# Editing a nanobody against a DUF4180 domain-containing protein

The target is a DUF4180 domain-containing protein from Chloroflexota: MNYTLISTGNRSFLACSPDGPDSRVQSERDALDLVAACGENGTENLLLPAGCLNEDFFRLSTGLAGAILLKFSNYHIRCALVLSSEQAHRGRFAELVLEANRRNRELHFFTRSAEAERWLIDEGG

The starting nanobody, numbered sequentially along its chain: EVQLVESGGGVVQPGGSLRLSCAASGFTVSTYNLYWYRQAAGIERELIASILFFIFINYVDSVKGRFTISRDNSENTMYLQMNSLRAEDTGLYYCAAGDLDDESKEPRYWGQGTLVTVSS

Predicted starting complex, target first:
Amino acid sequence: MNYTLISTGNRSFLACSPDGPDSRVQSERDALDLVAACGENGTENLLLPAGCLNEDFFRLSTGLAGAILLKFSNYHIRCALVLSSEQAHRGRFAELVLEANRRNRELHFFTRSAEAERWLIDEGG
Amino acid sequence: EVQLVESGGGVVQPGGSLRLSCAASGFTVSTYNLYWYRQAAGIERELIASILFFIFINYVDSVKGRFTISRDNSENTMYLQMNSLRAEDTGLYYCAAGDLDDESKEPRYWGQGTLVTVSS
């Protein structure tokens, strides 16, 4: 898992990218490692592409989405997830996407990276 | 084999508090949509609180700020903390759960109900 701190003015976020097929987030511990990486870089904002997530994330009954998202919520991580259009509309997972985006607080799903980055830094004070 | 068992109902004065518990077996509360409903005499059962998709908590307006839904994954139990109780809160309270993979909009599993009476 590669991390890049991106700063613009007084706003910043940690951008994740896959470091190979075996570096995907697949456990609660991996989510806590992301929380720690944000803290070490002085940010609470996280850009998380779907390529960084194990496929079990998109099947709700595995509990992986719950394990990850609950940790982000408990540690007040503001997370933008970037999905393919297919992932964003996939069965029961699409309902989670719609509910998160309706609330638009600490979690938002996007299909375009530029929109996700804008959401993380252009929230306005 | 799935069971939801409510407890904690009783008689309480207006302004008082109760904590309802719902112990689950046959499934894990952490991977289900979780609900509390109530039913007053002569009225349809009403959804009053929910935890959807792990983290999204909703309340009906009449209980916002007074009731709190929560869960304890280690005890496989959900709760409803009811504060500032009013006579209109009197009714039978049900916990319910819905499978995240089931496209049905109605909860699949229901508890037996626990009675809450708010009376002087």

All structures and effects on binding here are computed predictions, not measurements.

1. The first step makes three replacements in the binder's CDR2 loop: F53M, I55P and I57L. F53 rests against target L60, R92, E95 and L96, I55 lies on target L69 and L70, and the backbone of I57 hydrogen-bonds to target R103. Under these replacements, predicted binding is far worse, so the starting design remains the reference, the best design so far. The variant has no reliable placement on the target. Losing an aromatic ring and forcing proline into the loop could both contribute.

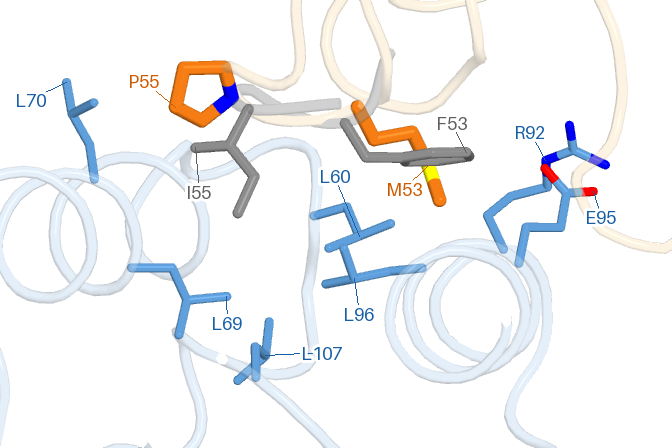
F53M and I55P near target L60, L69, L70 and L96, with old side chains in gray, new ones in orange and target residues in blue. Dashes in these pictures mark polar contacts in a single prediction; the description keeps to bonds found in a majority of the models.

2. I57V shortens the residue whose backbone bonds to target R103. In CDR3, L100R replaces a leucine that touches target L60 and makes a backbone hydrogen bond to target R92. Against the reference, the pair sharply lowers predicted affinity and is dropped. No dependable bound structure emerges. A positive charge near target R92 may be unwelcome, though the valine could also be responsible.

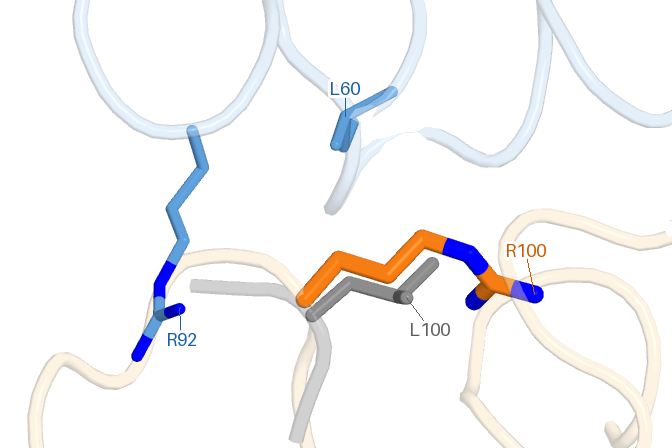
L100R beside target L60 and R92.

3. G98L changes a glycine with no lasting target contact, while L100S puts a small polar residue in place of the leucine on target L60 and R92. Together they are predicted to be about neutral for binding, and the reference stands. L98 makes no stable contact, S100 keeps the leucine's interactions, and binder D101 gains contact with target L60 and a hydrogen bond to the backbone of target S61. Position 100 may tolerate serine because a backbone bond needs no particular side chain.

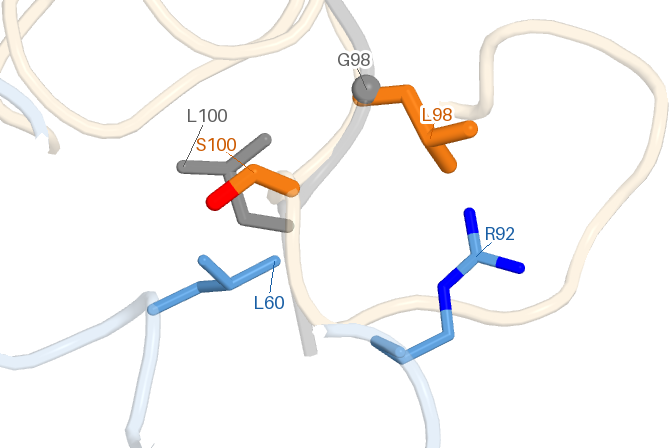
L100S and G98L, shown with target L60 and R92.

4. L100M swaps that same leucine for a more flexible hydrophobic residue, and D101E lengthens an aspartate that hydrogen-bonds to target S61. This variant is predicted to bind more tightly than the reference and takes its place. M100 preserves the contacts with target L60 and R92, while E101 hydrogen-bonds to the backbone of target L60 and S61. The extra methylene plausibly helps the carboxylate reach that backbone, although methionine may share the credit.

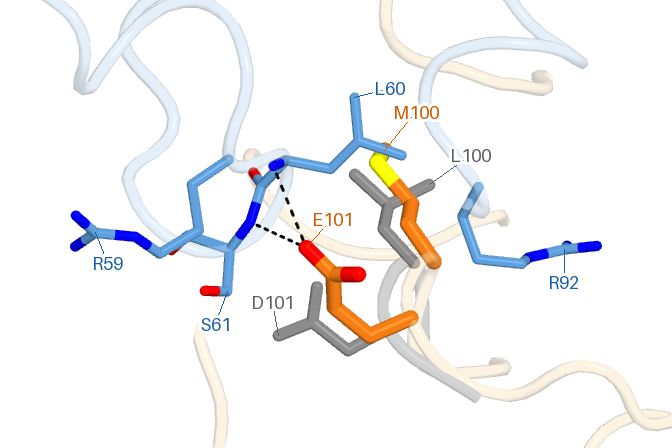
D101E and L100M alongside target R59, L60, S61 and R92.

5. Next come F56P, N58G and E101D. F56 sits against target E99, A100 and R103, N58 hydrogen-bonds to target R103, and E101 reaches the target backbone at L60 and S61. With these replacements, modelled binding is far worse, and none is kept. The binder's position becomes uncertain. Proline and glycine may reshape CDR2 while removing side chains that meet the target helix, and the shorter acid could add to the loss.

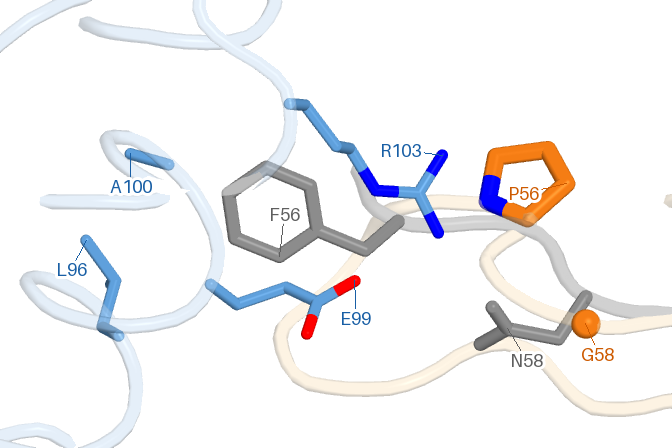
F56P and N58G laid onto the reference's pose, near target L96, E99, A100 and R103.

6. F56N exchanges the ring on target E99, A100 and R103 for a small amide, and E103Q neutralizes a binder glutamate that only grazes target R92. Relative to the reference, the pair greatly lowers computed affinity and is discarded. The complex is too uncertain to read contacts from. Since the glutamate is peripheral, the likelier cause is the loss of F56, whose ring can cover alanine and the nonpolar stems of charged side chains.

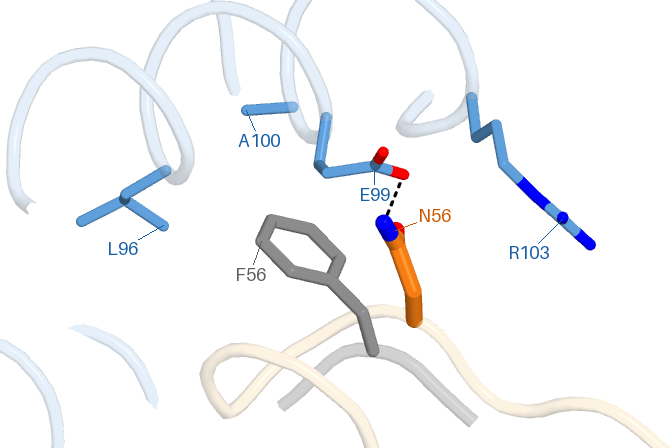
F56N facing target L96, E99, A100 and R103.

7. Y32H and L52K alter binder residues with no consistent target contact, and E103Y replaces the glutamate at the edge of target R92. The combination is predicted to benefit binding and becomes the reference. H32 and K52 still make no steady contact, but Y103 now lies against target R92. An aromatic face suits arginine's flat, charged end, which may explain the gain, though indirect effects from the other two replacements remain possible.

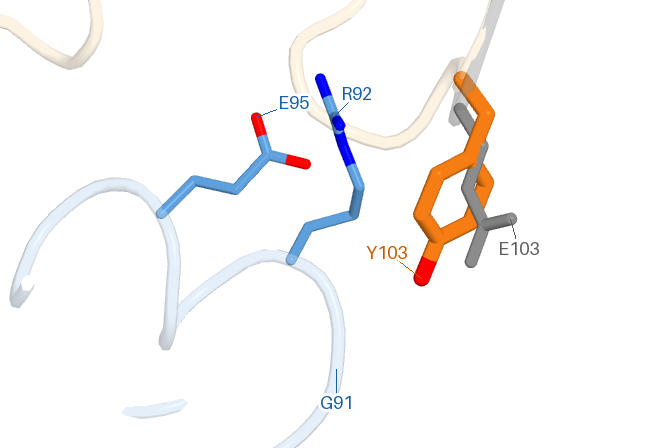
E103Y next to target G91, R92 and E95.

8. E101D and Y103E restore two starting residues, replacing the glutamate bonded to the backbone of target L60 and S61 and the tyrosine on target R92. The variant is expected to bind less tightly than the reference and is set aside. D101 only brushes target S61 and R92, and E103 hardly meets target R92. This suggests that reach at 101 and a ring at 103 are worth more than simply placing negative charge near an arginine.

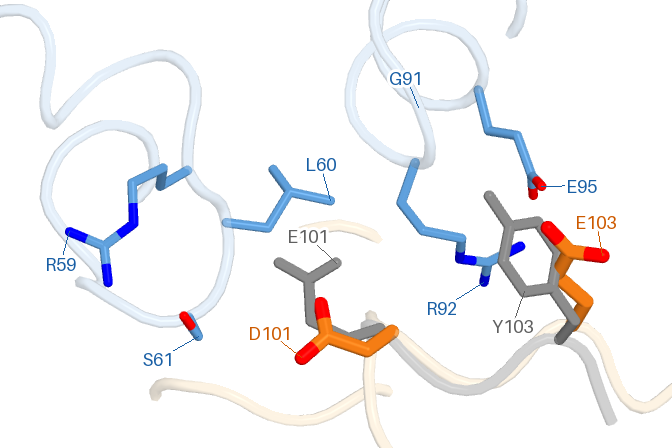
E101D and Y103E with target L60, S61, R92 and their neighbors.

9. This step combines T31S, I57L and Y103W. T31, in CDR1, lightly touches target S61 and G63, I57 bonds through its backbone to target R103, and Y103 leans on target R92. Predicted binding is far worse, so the reference holds. L57 keeps the bond, W103 covers target G91 and R92, and binder E101 settles against target S61. However, S31 has no lasting contact, binder F54 loses target G63, and binder F56 loses target L96. A shift in how CDR2 sits may outweigh the added contacts.

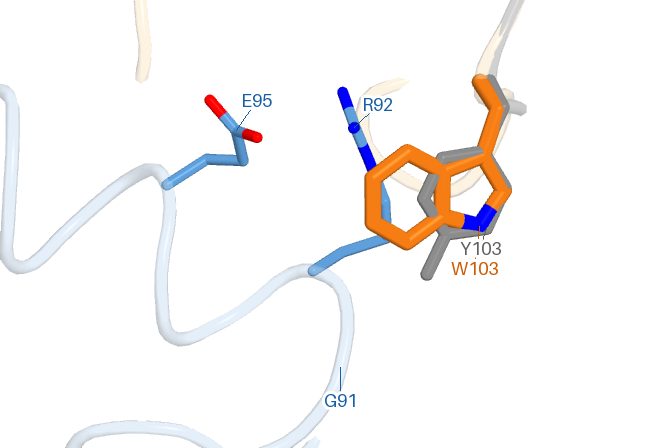
Y103W beside target G91, R92 and E95.

10. F53Y adds a hydroxyl to the ring on target L60, E95 and L96, while Y103E removes the ring on target R92. Compared with the reference, the pair lowers predicted affinity and is not kept. Y53 retains its neighbors and adds a hydrogen bond to target R92, which binder E101 and E103 also rest against. The contacts do not readily explain the decline. Partly burying a hydroxyl may carry a cost, as may losing Y103.

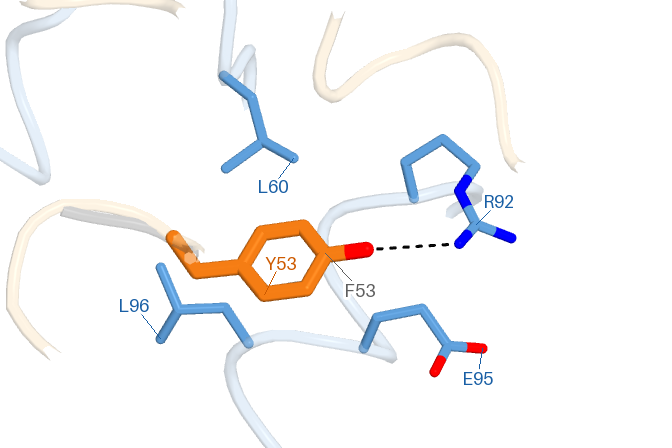
F53Y among target L60, R92, E95 and L96.

11. T31V, I55T and E101V each change polarity. T31 skims target S61 and G63, I55 covers target L69 and L70, and E101 bonds to the backbone of target L60 and S61. The set is predicted to be highly detrimental to binding and is dropped. No convincing bound arrangement appears. Valine's side chain cannot make glutamate's hydrogen bonds, and threonine is a poorer partner for leucines, so either loss could matter.

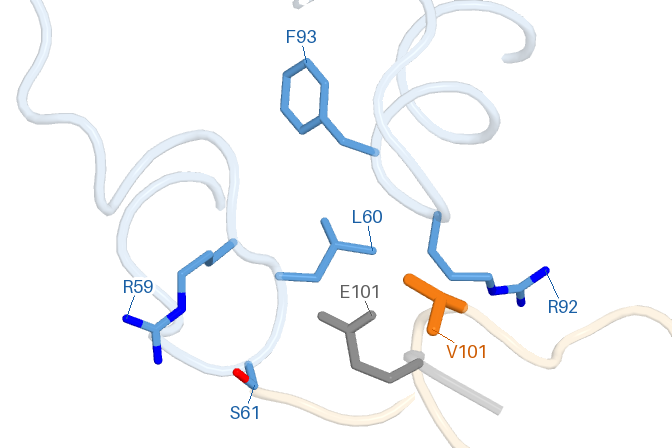
E101V laid onto the reference's pose, near target R59, L60, S61 and R92.

12. T31V, at the fringe of target S61 and G63, now comes with F54Y and E101R. F54 nestles among target L60, G63, A65, G66 and L96, and E101 bonds to the target backbone at L60 and S61. The variant is predicted to bind far less tightly than the reference, which stays. Its placement is unreliable. The snug site around F54 may lack room for a hydroxyl, and arginine cannot stand in for glutamate as a hydrogen-bond acceptor.

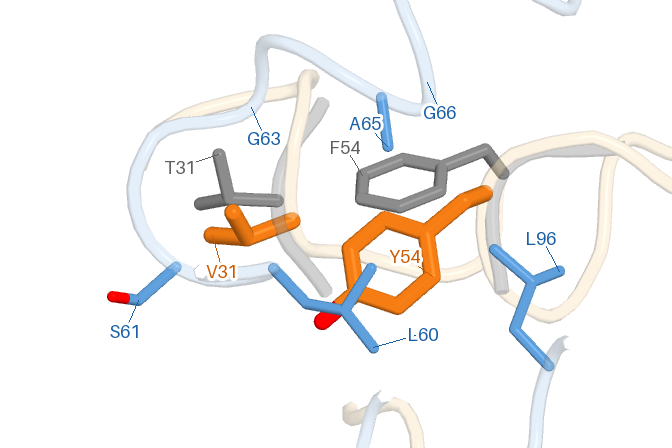
F54Y and T31V with target L60, S61, G63, A65, G66 and L96.

13. F54I replaces the ring in that same site, and I57P changes the residue bonded to target R103. Under this pair, computed binding is far worse, and neither carries forward. I54 reaches only target G63 and G66, giving up target L60, A65 and L96. P57 keeps the backbone bond, but binder N58 loses its bond to target R103. Binder E101 gains contact with target L60 and S61, apparently too little to offset a less filled hydrophobic site and an altered loop.

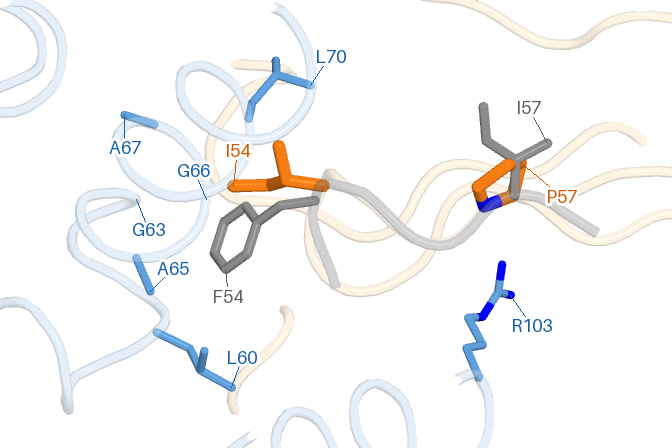
F54I and I57P near target L60, G63, A65, G66 and R103.

14. N58S shortens a residue that hydrogen-bonds to target R103, and G98L replaces the CDR3 glycine that has no regular target contact. With the reference as the baseline, the pair raises predicted affinity, and both are kept. S58 maintains the bond, L98 makes no steady contact, and binder E101 now also presses against target S61. Serine may fit more easily, or leucine may steady CDR3, but the contacts do not settle which.

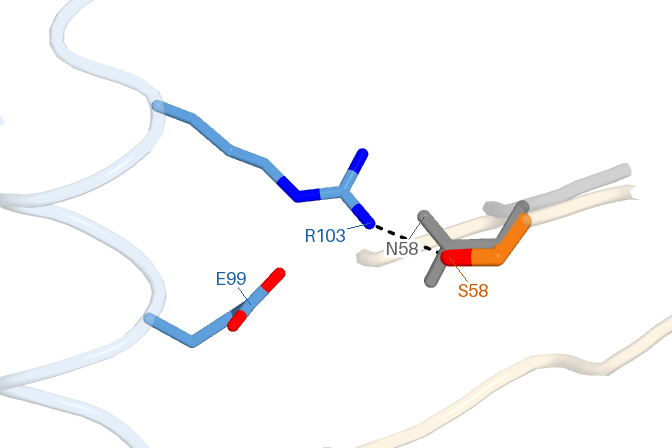
N58S beside target E99 and R103.

15. I57W enlarges the residue whose backbone meets target R103, and M100D puts an acid in place of the methionine on target L60 and R92. These replacements are predicted to harm binding greatly, leaving the reference unchanged. Both positions keep their contacts, W57 adds target L70, and binder E101 packs closer to target L60, so the contacts offer no clear explanation. A charge against leucine may be costly, or tryptophan may strain CDR2.

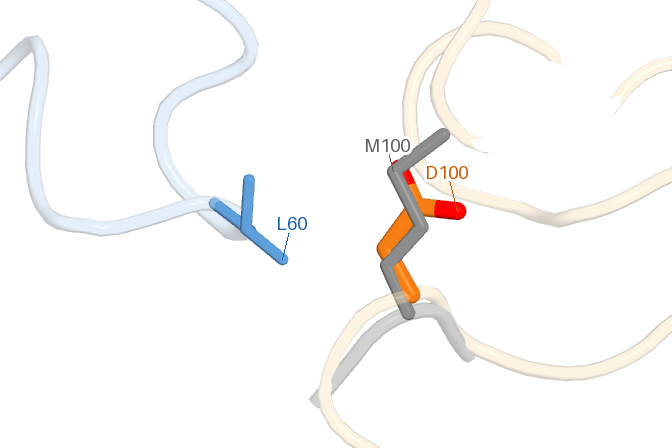
M100D next to target L60.

The best design comes from step 14 and carries Y32H, L52K, N58S, G98L, L100M, D101E and E103Y. It is predicted to bind far better than the start, with a confidently modelled interface.

Its sequence is: EVQLVESGGGVVQPGGSLRLSCAASGFTVSTHNLYWYRQAAGIERELIASIKFFIFISYVDSVKGRFTISRDNSENTMYLQMNSLRAEDTGLYYCAALDMEDYSKEPRYWGQGTLVTVSS

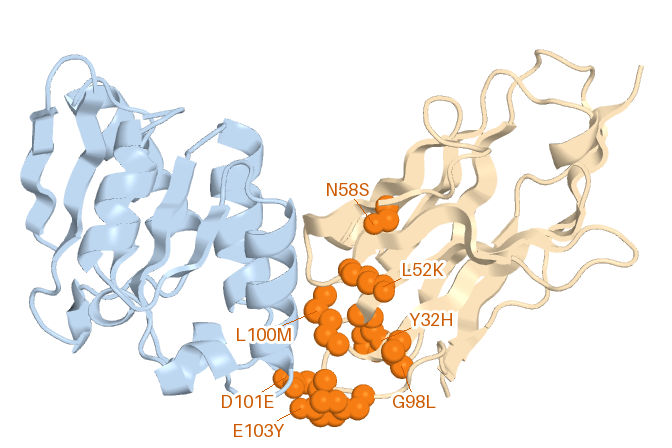
The whole final complex, with the target in pale blue, the binder in pale orange and side chains that differ from the start as orange spheres.

What does this target want from a binder? Every step changes several residues, so preferences at single positions are inferences. The predictions favor a hydrophobic CDR2 lying across the target's helices: F53 and F54 around target L60 and L96, I55 on target L69 and L70, and F56 along target L96, E99, A100 and R103. Beside this patch, target R103 hydrogen-bonds with the backbone of binder I57 and with a small polar residue at binder position 58.

In CDR3, the predictions favor an uncharged residue such as methionine at 100 against target L60, a glutamate at 101 long enough to reach the backbone of target L60 and S61, and tyrosine at 103 on target R92. Backbone hydrogen bonds from binder M100 and D102 also hold that arginine.

They argue against proline in CDR2, smaller or more polar residues at binder positions 53 to 56, and charge at binder position 100. Every variant that replaces I57 also fares far worse, even when its backbone bond survives. In these models, an added contact is no guarantee of improvement, and the gains all come with the binder's stretch from F53 to I57 left intact.